Engineer: The starting design is a nanobody against the ChsH2 rubredoxin-like zinc ribbon domain-containing protein from Acidiplasma.

Target: MNEMEIYSIYKDYFANSMLPYIKCKNCDYSFYYPRNRCPQCGSDKIEIKKSSGTGEIYSYTVFNNSIWAIVSFPEGFRLYMNIDSAGEPDIGKKIKIKFIDGRPYGSC

Nanobody: QVQLVETGGGLVQPGGSLRLSCTASGFTDFPEVTTWYRQAPGKQRELVAVIEAMFGTTNYTDSVRGRFTISRDNTKNMVYLQMNSLKPEDTAVYYCNVLMGESWGQGTQVTVSS

Predicted complex (target, then binder):
Amino acid sequence: MNEMEIYSIYKDYFANSMLPYIKCKNCDYSFYYPRNRCPQCGSDKIEIKKSSGTGEIYSYTVFNNSIWAIVSFPEGFRLYMNIDSAGEPDIGKKIKIKFIDGRPYGSC
Amino acid sequence: QVQLVETGGGLVQPGGSLRLSCTASGFTDFPEVTTWYRQAPGKQRELVAVIEAMFGTTNYTDSVRGRFTISRDNTKNMVYLQMNSLKPEDTAVYYCNVLMGESWGQGTQVTVSS
Repeated sequence: MNEMEIYSIYKDYFANSMLPYIKCKNCDYSFYYPRNRCPQCGSDKIEIKKSSGTGEIYSYTVFNNSIWAIVSFPEGFRLYMNIDSAGEPDIGKKIKIKFIDGRPYGSC
Repeated sequence: QVQLVETGGGLVQPGGSLRLSCTASGFTDFPEVTTWYRQAPGKQRELVAVIEAMFGTTNYTDSVRGRFTISRDNTKNMVYLQMNSLKPEDTAVYYCNVLMGESWGQGTQVTVSS
């Protein structure tokens, strides 16, 4: 499976309001950004899985009225995402994924 | 931890253009959100531009909007900052980093003077 095929599968997940991630079958490492090899061990034995869609703010910043956060997921991966929140985000705050026009946002 | 290396700075006249490059050093991983910062002498480092890899979303600080363009070449694992219509106030050391990254490279000097 090449990286373009992984991107195509991710697009299907997004279209169905599902957050994908990748798990290495060799070393059990979890990661988000599409790669056809595990960044930790180099194995090409990877599996695309569905996230629970609930995570926790690890860190965040505000840039031009947009909240950008690193979110930690219980599946063991982190990703950057925008937070759609009426109030100020806080480190450690739980978020749920919501989709706006096929794009994932954190909601808290 | 990803370490990114900046190149492409130089001396240019007002109204001129430069293209800065950001490359990963010592890693094969791909940063999901890449930023350009700049720091002028005696000033705090400021976030200038951001690009998100999955959807290609960009944002800019107001002082550079319309003049600077951040872009990404996924096949080369490269991020660029195209700087057009340069002004003396754009003179700074420019740094790339992952968003919220705490490790900084040496940067690349951009000097705009007549």

How does it sit?

Analyst: With each chain numbered sequentially, the binder's CDR2 residues M54 and F55 lie against a helical patch around target F14. Binder V33, V50 and L99 gather around target W68, while M100 in CDR3 rests on neighbouring strands. All structures and binding changes here are computed, not measured.

Engineer: Could A53T in CDR2 boost the binder's affinity?

Analyst: No, it likely reduces it. Alanine touches target Y33, whereas threonine finds no lasting contact and the pose shifts. Binder E32 gains a salt bridge to target R35 but loses its hydrogen bond to target Y80. The branched side chain may fit poorly here.

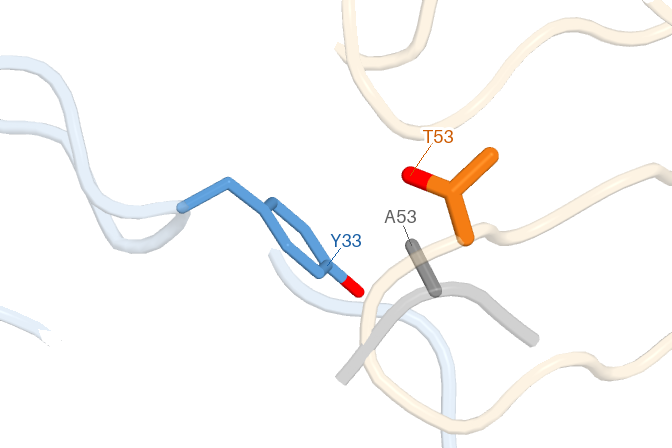
Binder mutation A53T beside target Y33, with the old side chain gray, the new one orange and target residues blue. These views use one predicted model apiece and draw its polar contacts as dashes; the discussion ignores those that don't recur across predictions.

Engineer: Is the E32G variant, in CDR1, predicted to bind more strongly?

Analyst: Yes, it appears stronger and becomes the baseline. Glutamate contacts target Y32, Y33, L79 and Y80, hydrogen-bonding to Y80's backbone; glycine only grazes Y33 and Y80. Lost contacts don't explain a gain, but glycine may relax the loop or avoid burying a charge.

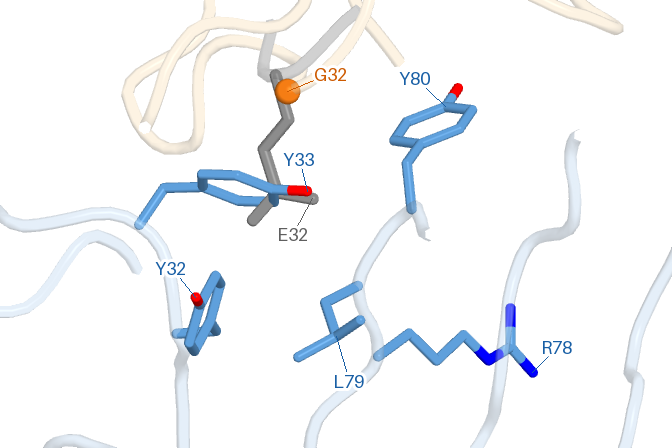
Binder mutation E32G with target Y32, Y33, R78, L79 and Y80.

Engineer: In which direction do M54V and L99I together push predicted binding?

Analyst: Sharply downward. Methionine reaches target Y7, Y10, F14, Y32 and P34; the shorter valine meets only Y33. Isoleucine leaves leucine's place against target T61, W68 and Y80, and its backbone hydrogen bond moves from Y80 to R78. Either mutation could be responsible.

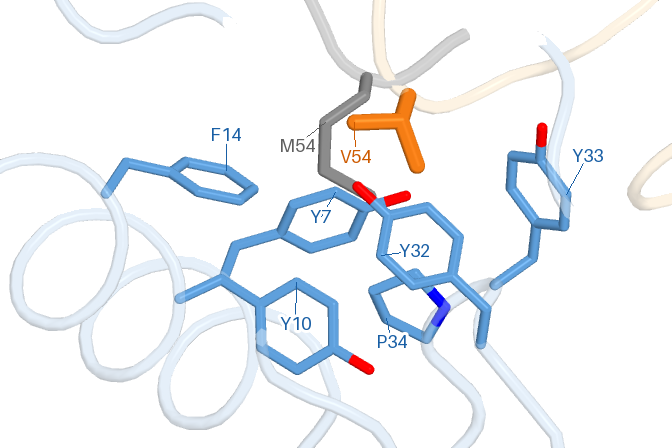
Binder mutation M54V with target Y7, Y10, F14, Y32, Y33 and P34.

Engineer: Consider G32V. Does it raise, lower or preserve binding?

Analyst: It lowers predicted binding. Valine settles against target Y33, which glycine only brushes. Since glycine also beats glutamate, this position may need flexibility or free space more than contact.

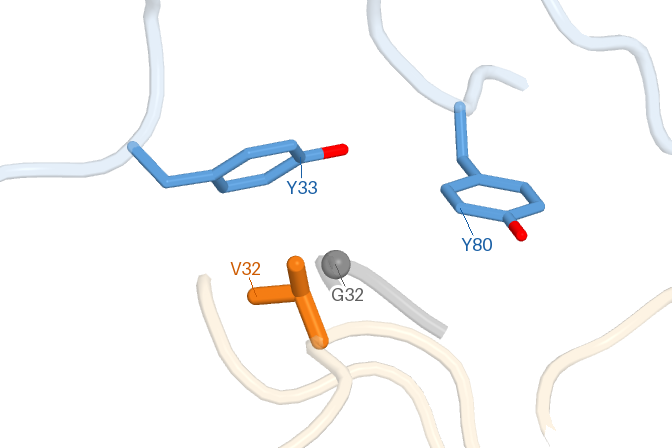
Binder mutation G32V with target Y33 and Y80.

Engineer: Could M54L boost affinity?

Analyst: No, it likely stays level, so methionine remains. Leucine keeps target Y7, F14, Y32 and P34, trading Y10 for Y33. Either hydrophobic side chain seems able to fill this aromatic patch.

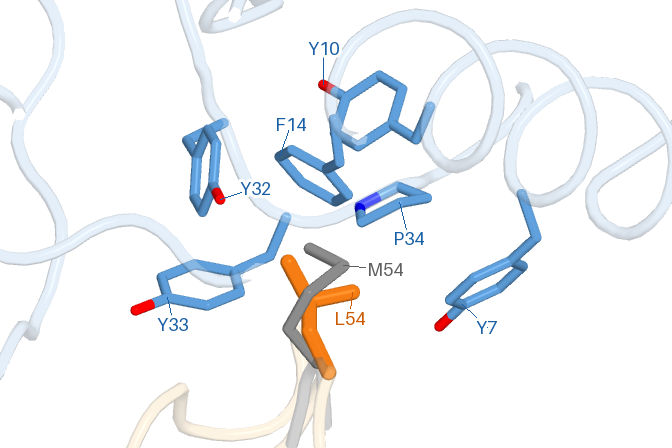
Binder mutation M54L with target Y7, Y10, F14, Y32, Y33 and P34.

Engineer: Is the M100S variant predicted to bind more strongly?

Analyst: No, it appears far weaker. Methionine spans target S59, Y60, T61, A69, I70 and Y80. With serine the pose shifts, leaving it just skimming target Y29 and R78, and binder L47 loses target F63. The long nonpolar side chain probably anchors CDR3.

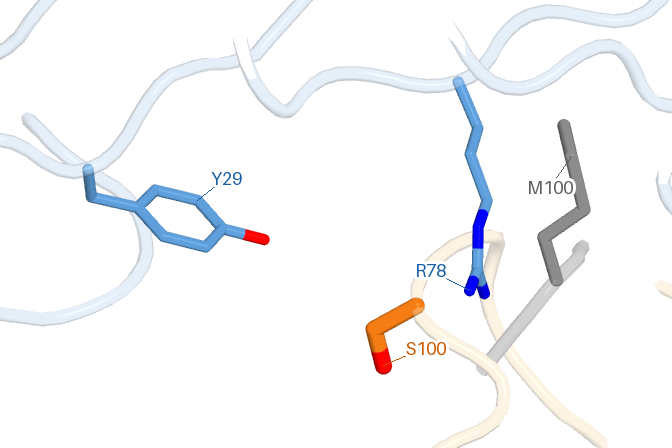
Binder mutation M100S with target Y29 and R78, the old binder laid onto the new pose.

Engineer: In which direction does E102D, in CDR3, push binding?

Analyst: Nowhere much in the prediction, so the baseline stands. Neither acid holds a contact with the target, which may be why shortening it matters little.

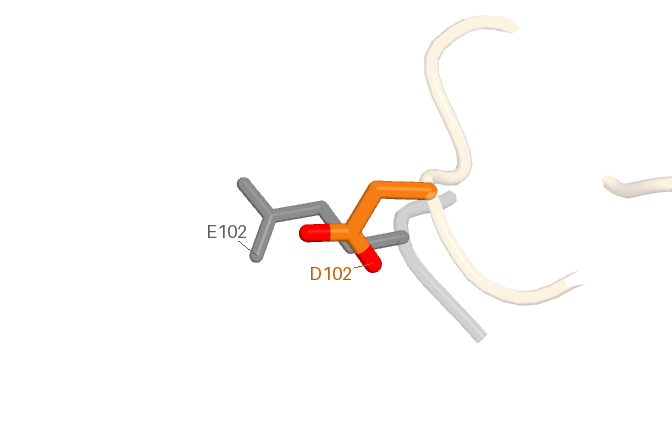
Binder mutation E102D, with no target residue close enough to draw.

Engineer: Consider V33L in CDR1. Does it raise, lower or preserve binding?

Analyst: The prediction is that it lowers it. Both side chains lie against target W68 and Y80, so the contacts don't explain the loss. Perhaps compact valine fits better beside those rings.

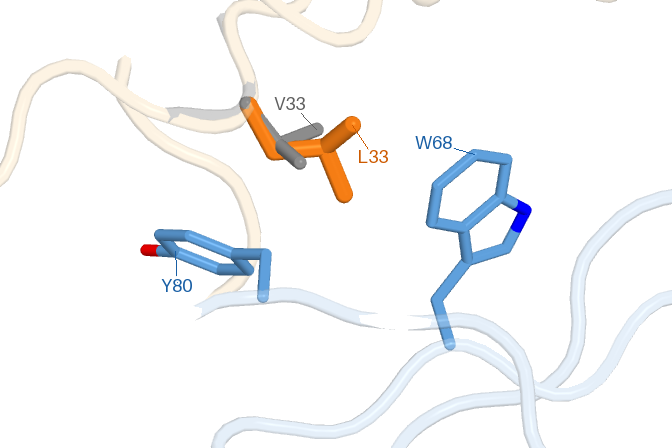
Binder mutation V33L with target W68 and Y80.

Engineer: Could V50L together with E102D boost affinity?

Analyst: Yes, it likely does, and both mutations enter the baseline. Leucine meets target F63 and W68, as valine does, while D102 stays clear of the target. Because E102D alone is neutral, V50L probably supplies the gain, perhaps by filling the space against those rings more snugly.

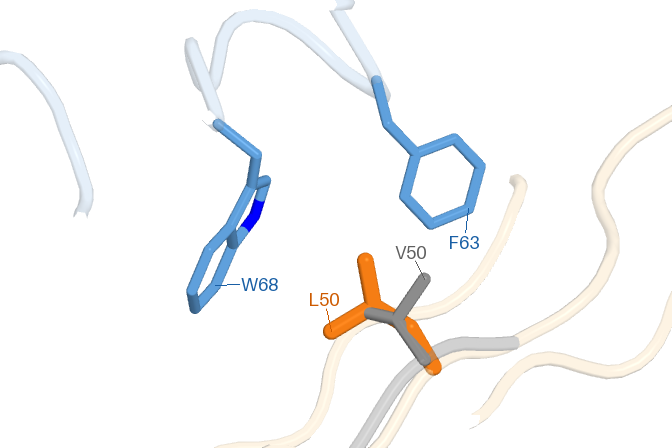
Binder mutation V50L with target F63 and W68.

Engineer: Is the N59Q variant, in CDR2, predicted to bind more strongly?

Analyst: Yes, it appears stronger and is carried forward. Asparagine touches target F63 and hydrogen-bonds to N64. Glutamine keeps F63, adds contact with W68, and hydrogen-bonds to S66 and W68 instead. Its extra methylene plausibly brings the amide within reach of better partners.

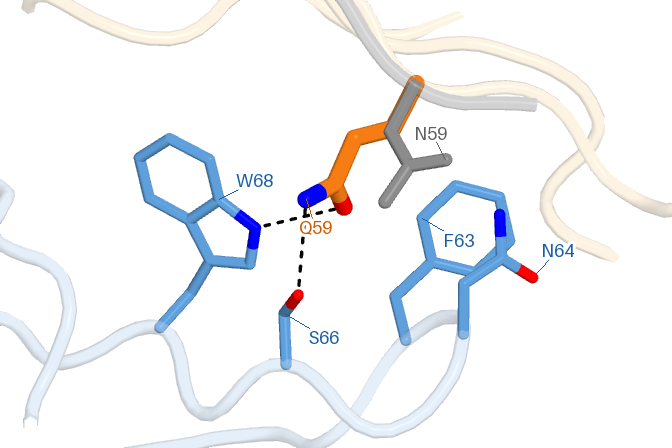
Binder mutation N59Q with target F63, N64, S66 and W68.

Engineer: In which direction does E52L, in CDR2, push predicted binding?

Analyst: Downward. Leucine retains glutamate's contact with target W68 and adds R103, so lost contact isn't the explanation. An acid may simply be a better neighbour for that positively charged arginine.

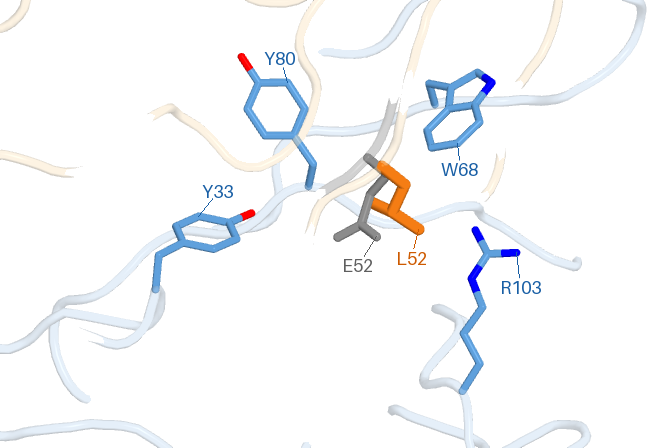
Binder mutation E52L with target Y33, W68, Y80 and R103.

Engineer: Consider L50D. Does it raise, lower or preserve binding?

Analyst: It greatly lowers predicted binding. Leucine nestles against target F63 and W68, but the aspartate variant has no reliable pose, so its contacts are unknown. Burying a charge against those rings would probably be costly.

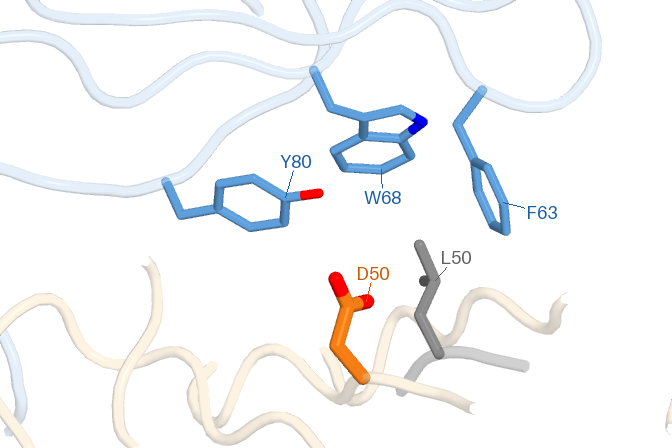
Binder mutation L50D with target F63, W68 and Y80.

Engineer: Could M100T boost affinity?

Analyst: No, it likely reduces it. Threonine hydrogen-bonds to target S59 and keeps Y60, but gives up T61, A69, I70 and Y80. Binder L99 also loses its backbone hydrogen bond to target Y80. As with serine, a short polar side chain seems unable to replace methionine's reach.

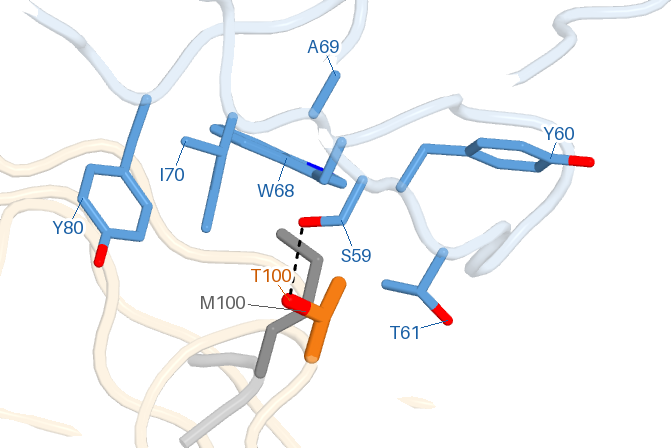
Binder mutation M100T with target S59, Y60, T61, W68, A69, I70 and Y80.

Engineer: Is the variant with G32L and F55Y predicted to bind more strongly?

Analyst: No, it appears weaker. Leucine only grazes target Y80, and tyrosine keeps phenylalanine's contacts with target F14, R103 and P104. Binder D29 even gains backbone hydrogen bonds to target Y32 and Y33. The contacts don't explain the drop; losing glycine would fit the G32V result, but neither mutation is isolated.

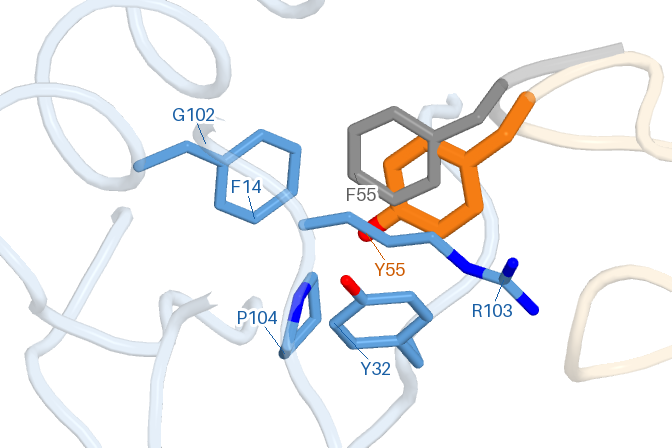
Binder mutation F55Y with target F14, Y32, G102, R103 and P104.

Engineer: In which direction do L50F and L99Y together push predicted binding?

Analyst: Steeply downward. F50 still meets target F63 and W68, and Y99 still meets target T61, W68 and Y80. However, binder V33 loses target W68, and binder Q59 loses its hydrogen bonds to target S66 and W68. The larger rings may crowd this area, though their effects can't be separated.

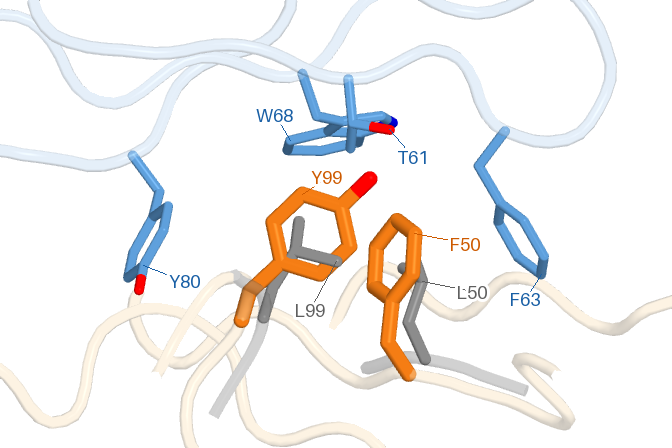
Binder mutations L99Y and L50F with target T61, F63, W68 and Y80.

Engineer: Consider V33I with L50P. Does the pair raise, lower or preserve binding?

Analyst: It lowers predicted binding by a wide margin. Isoleucine keeps target W68 and Y80, and proline keeps F63 and W68. Yet binder E52 loses target W68, and binder Q59 trades its hydrogen bond to that residue for one to N64. Proline may distort the binder's strand, but isoleucine could also contribute.

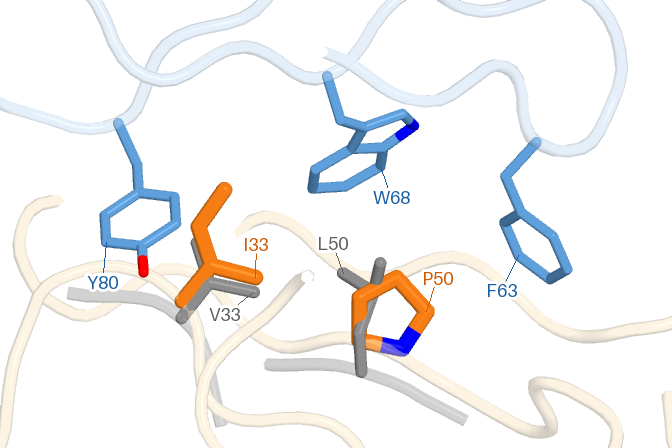
Binder mutations V33I and L50P with target F63, W68 and Y80.

Engineer: Which design is best overall?

Analyst: The one carrying E32G, V50L, N59Q and E102D. It is predicted to bind far better than the start, with a confidently modelled interface.

Final sequence: QVQLVETGGGLVQPGGSLRLSCTASGFTDFPGVTTWYRQAPGKQRELVALIEAMFGTTQYTDSVRGRFTISRDNTKNMVYLQMNSLKPEDTAVYYCNVLMGDSWGQGTQVTVSS

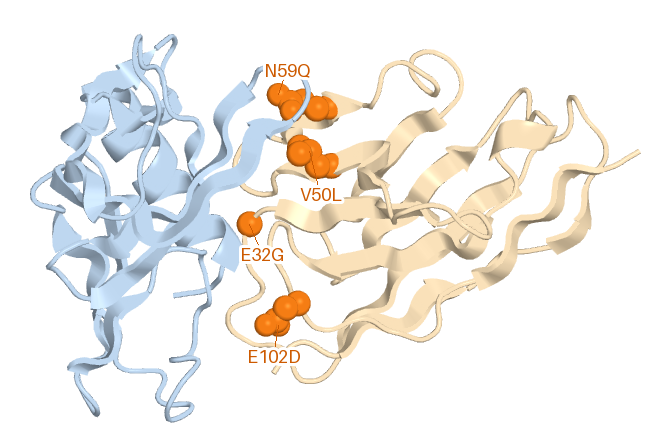
The whole final complex, target pale blue and binder pale orange, with side chains that differ from the start as orange spheres.

Engineer: What does this target want from a binder?

Analyst: The predictions favor closely fitted hydrophobic side chains against target F63, W68 and Y80: binder V33, L50, L99 and the long M100. The patch around target F14 takes methionine or leucine at binder position 54, with F55 alongside. Elsewhere on the binder, they favor glutamine at 59 for hydrogen bonding, glycine at 32, alanine at 53 and glutamate at 52, while either acid serves at 102.

They disfavor aspartate at 50, short polar residues at 100, leucine at 33 or 52, and threonine at 53. Aromatics at 50 and 99, proline at 50 and valine at 54 are suspect too, though they appear only in paired mutations.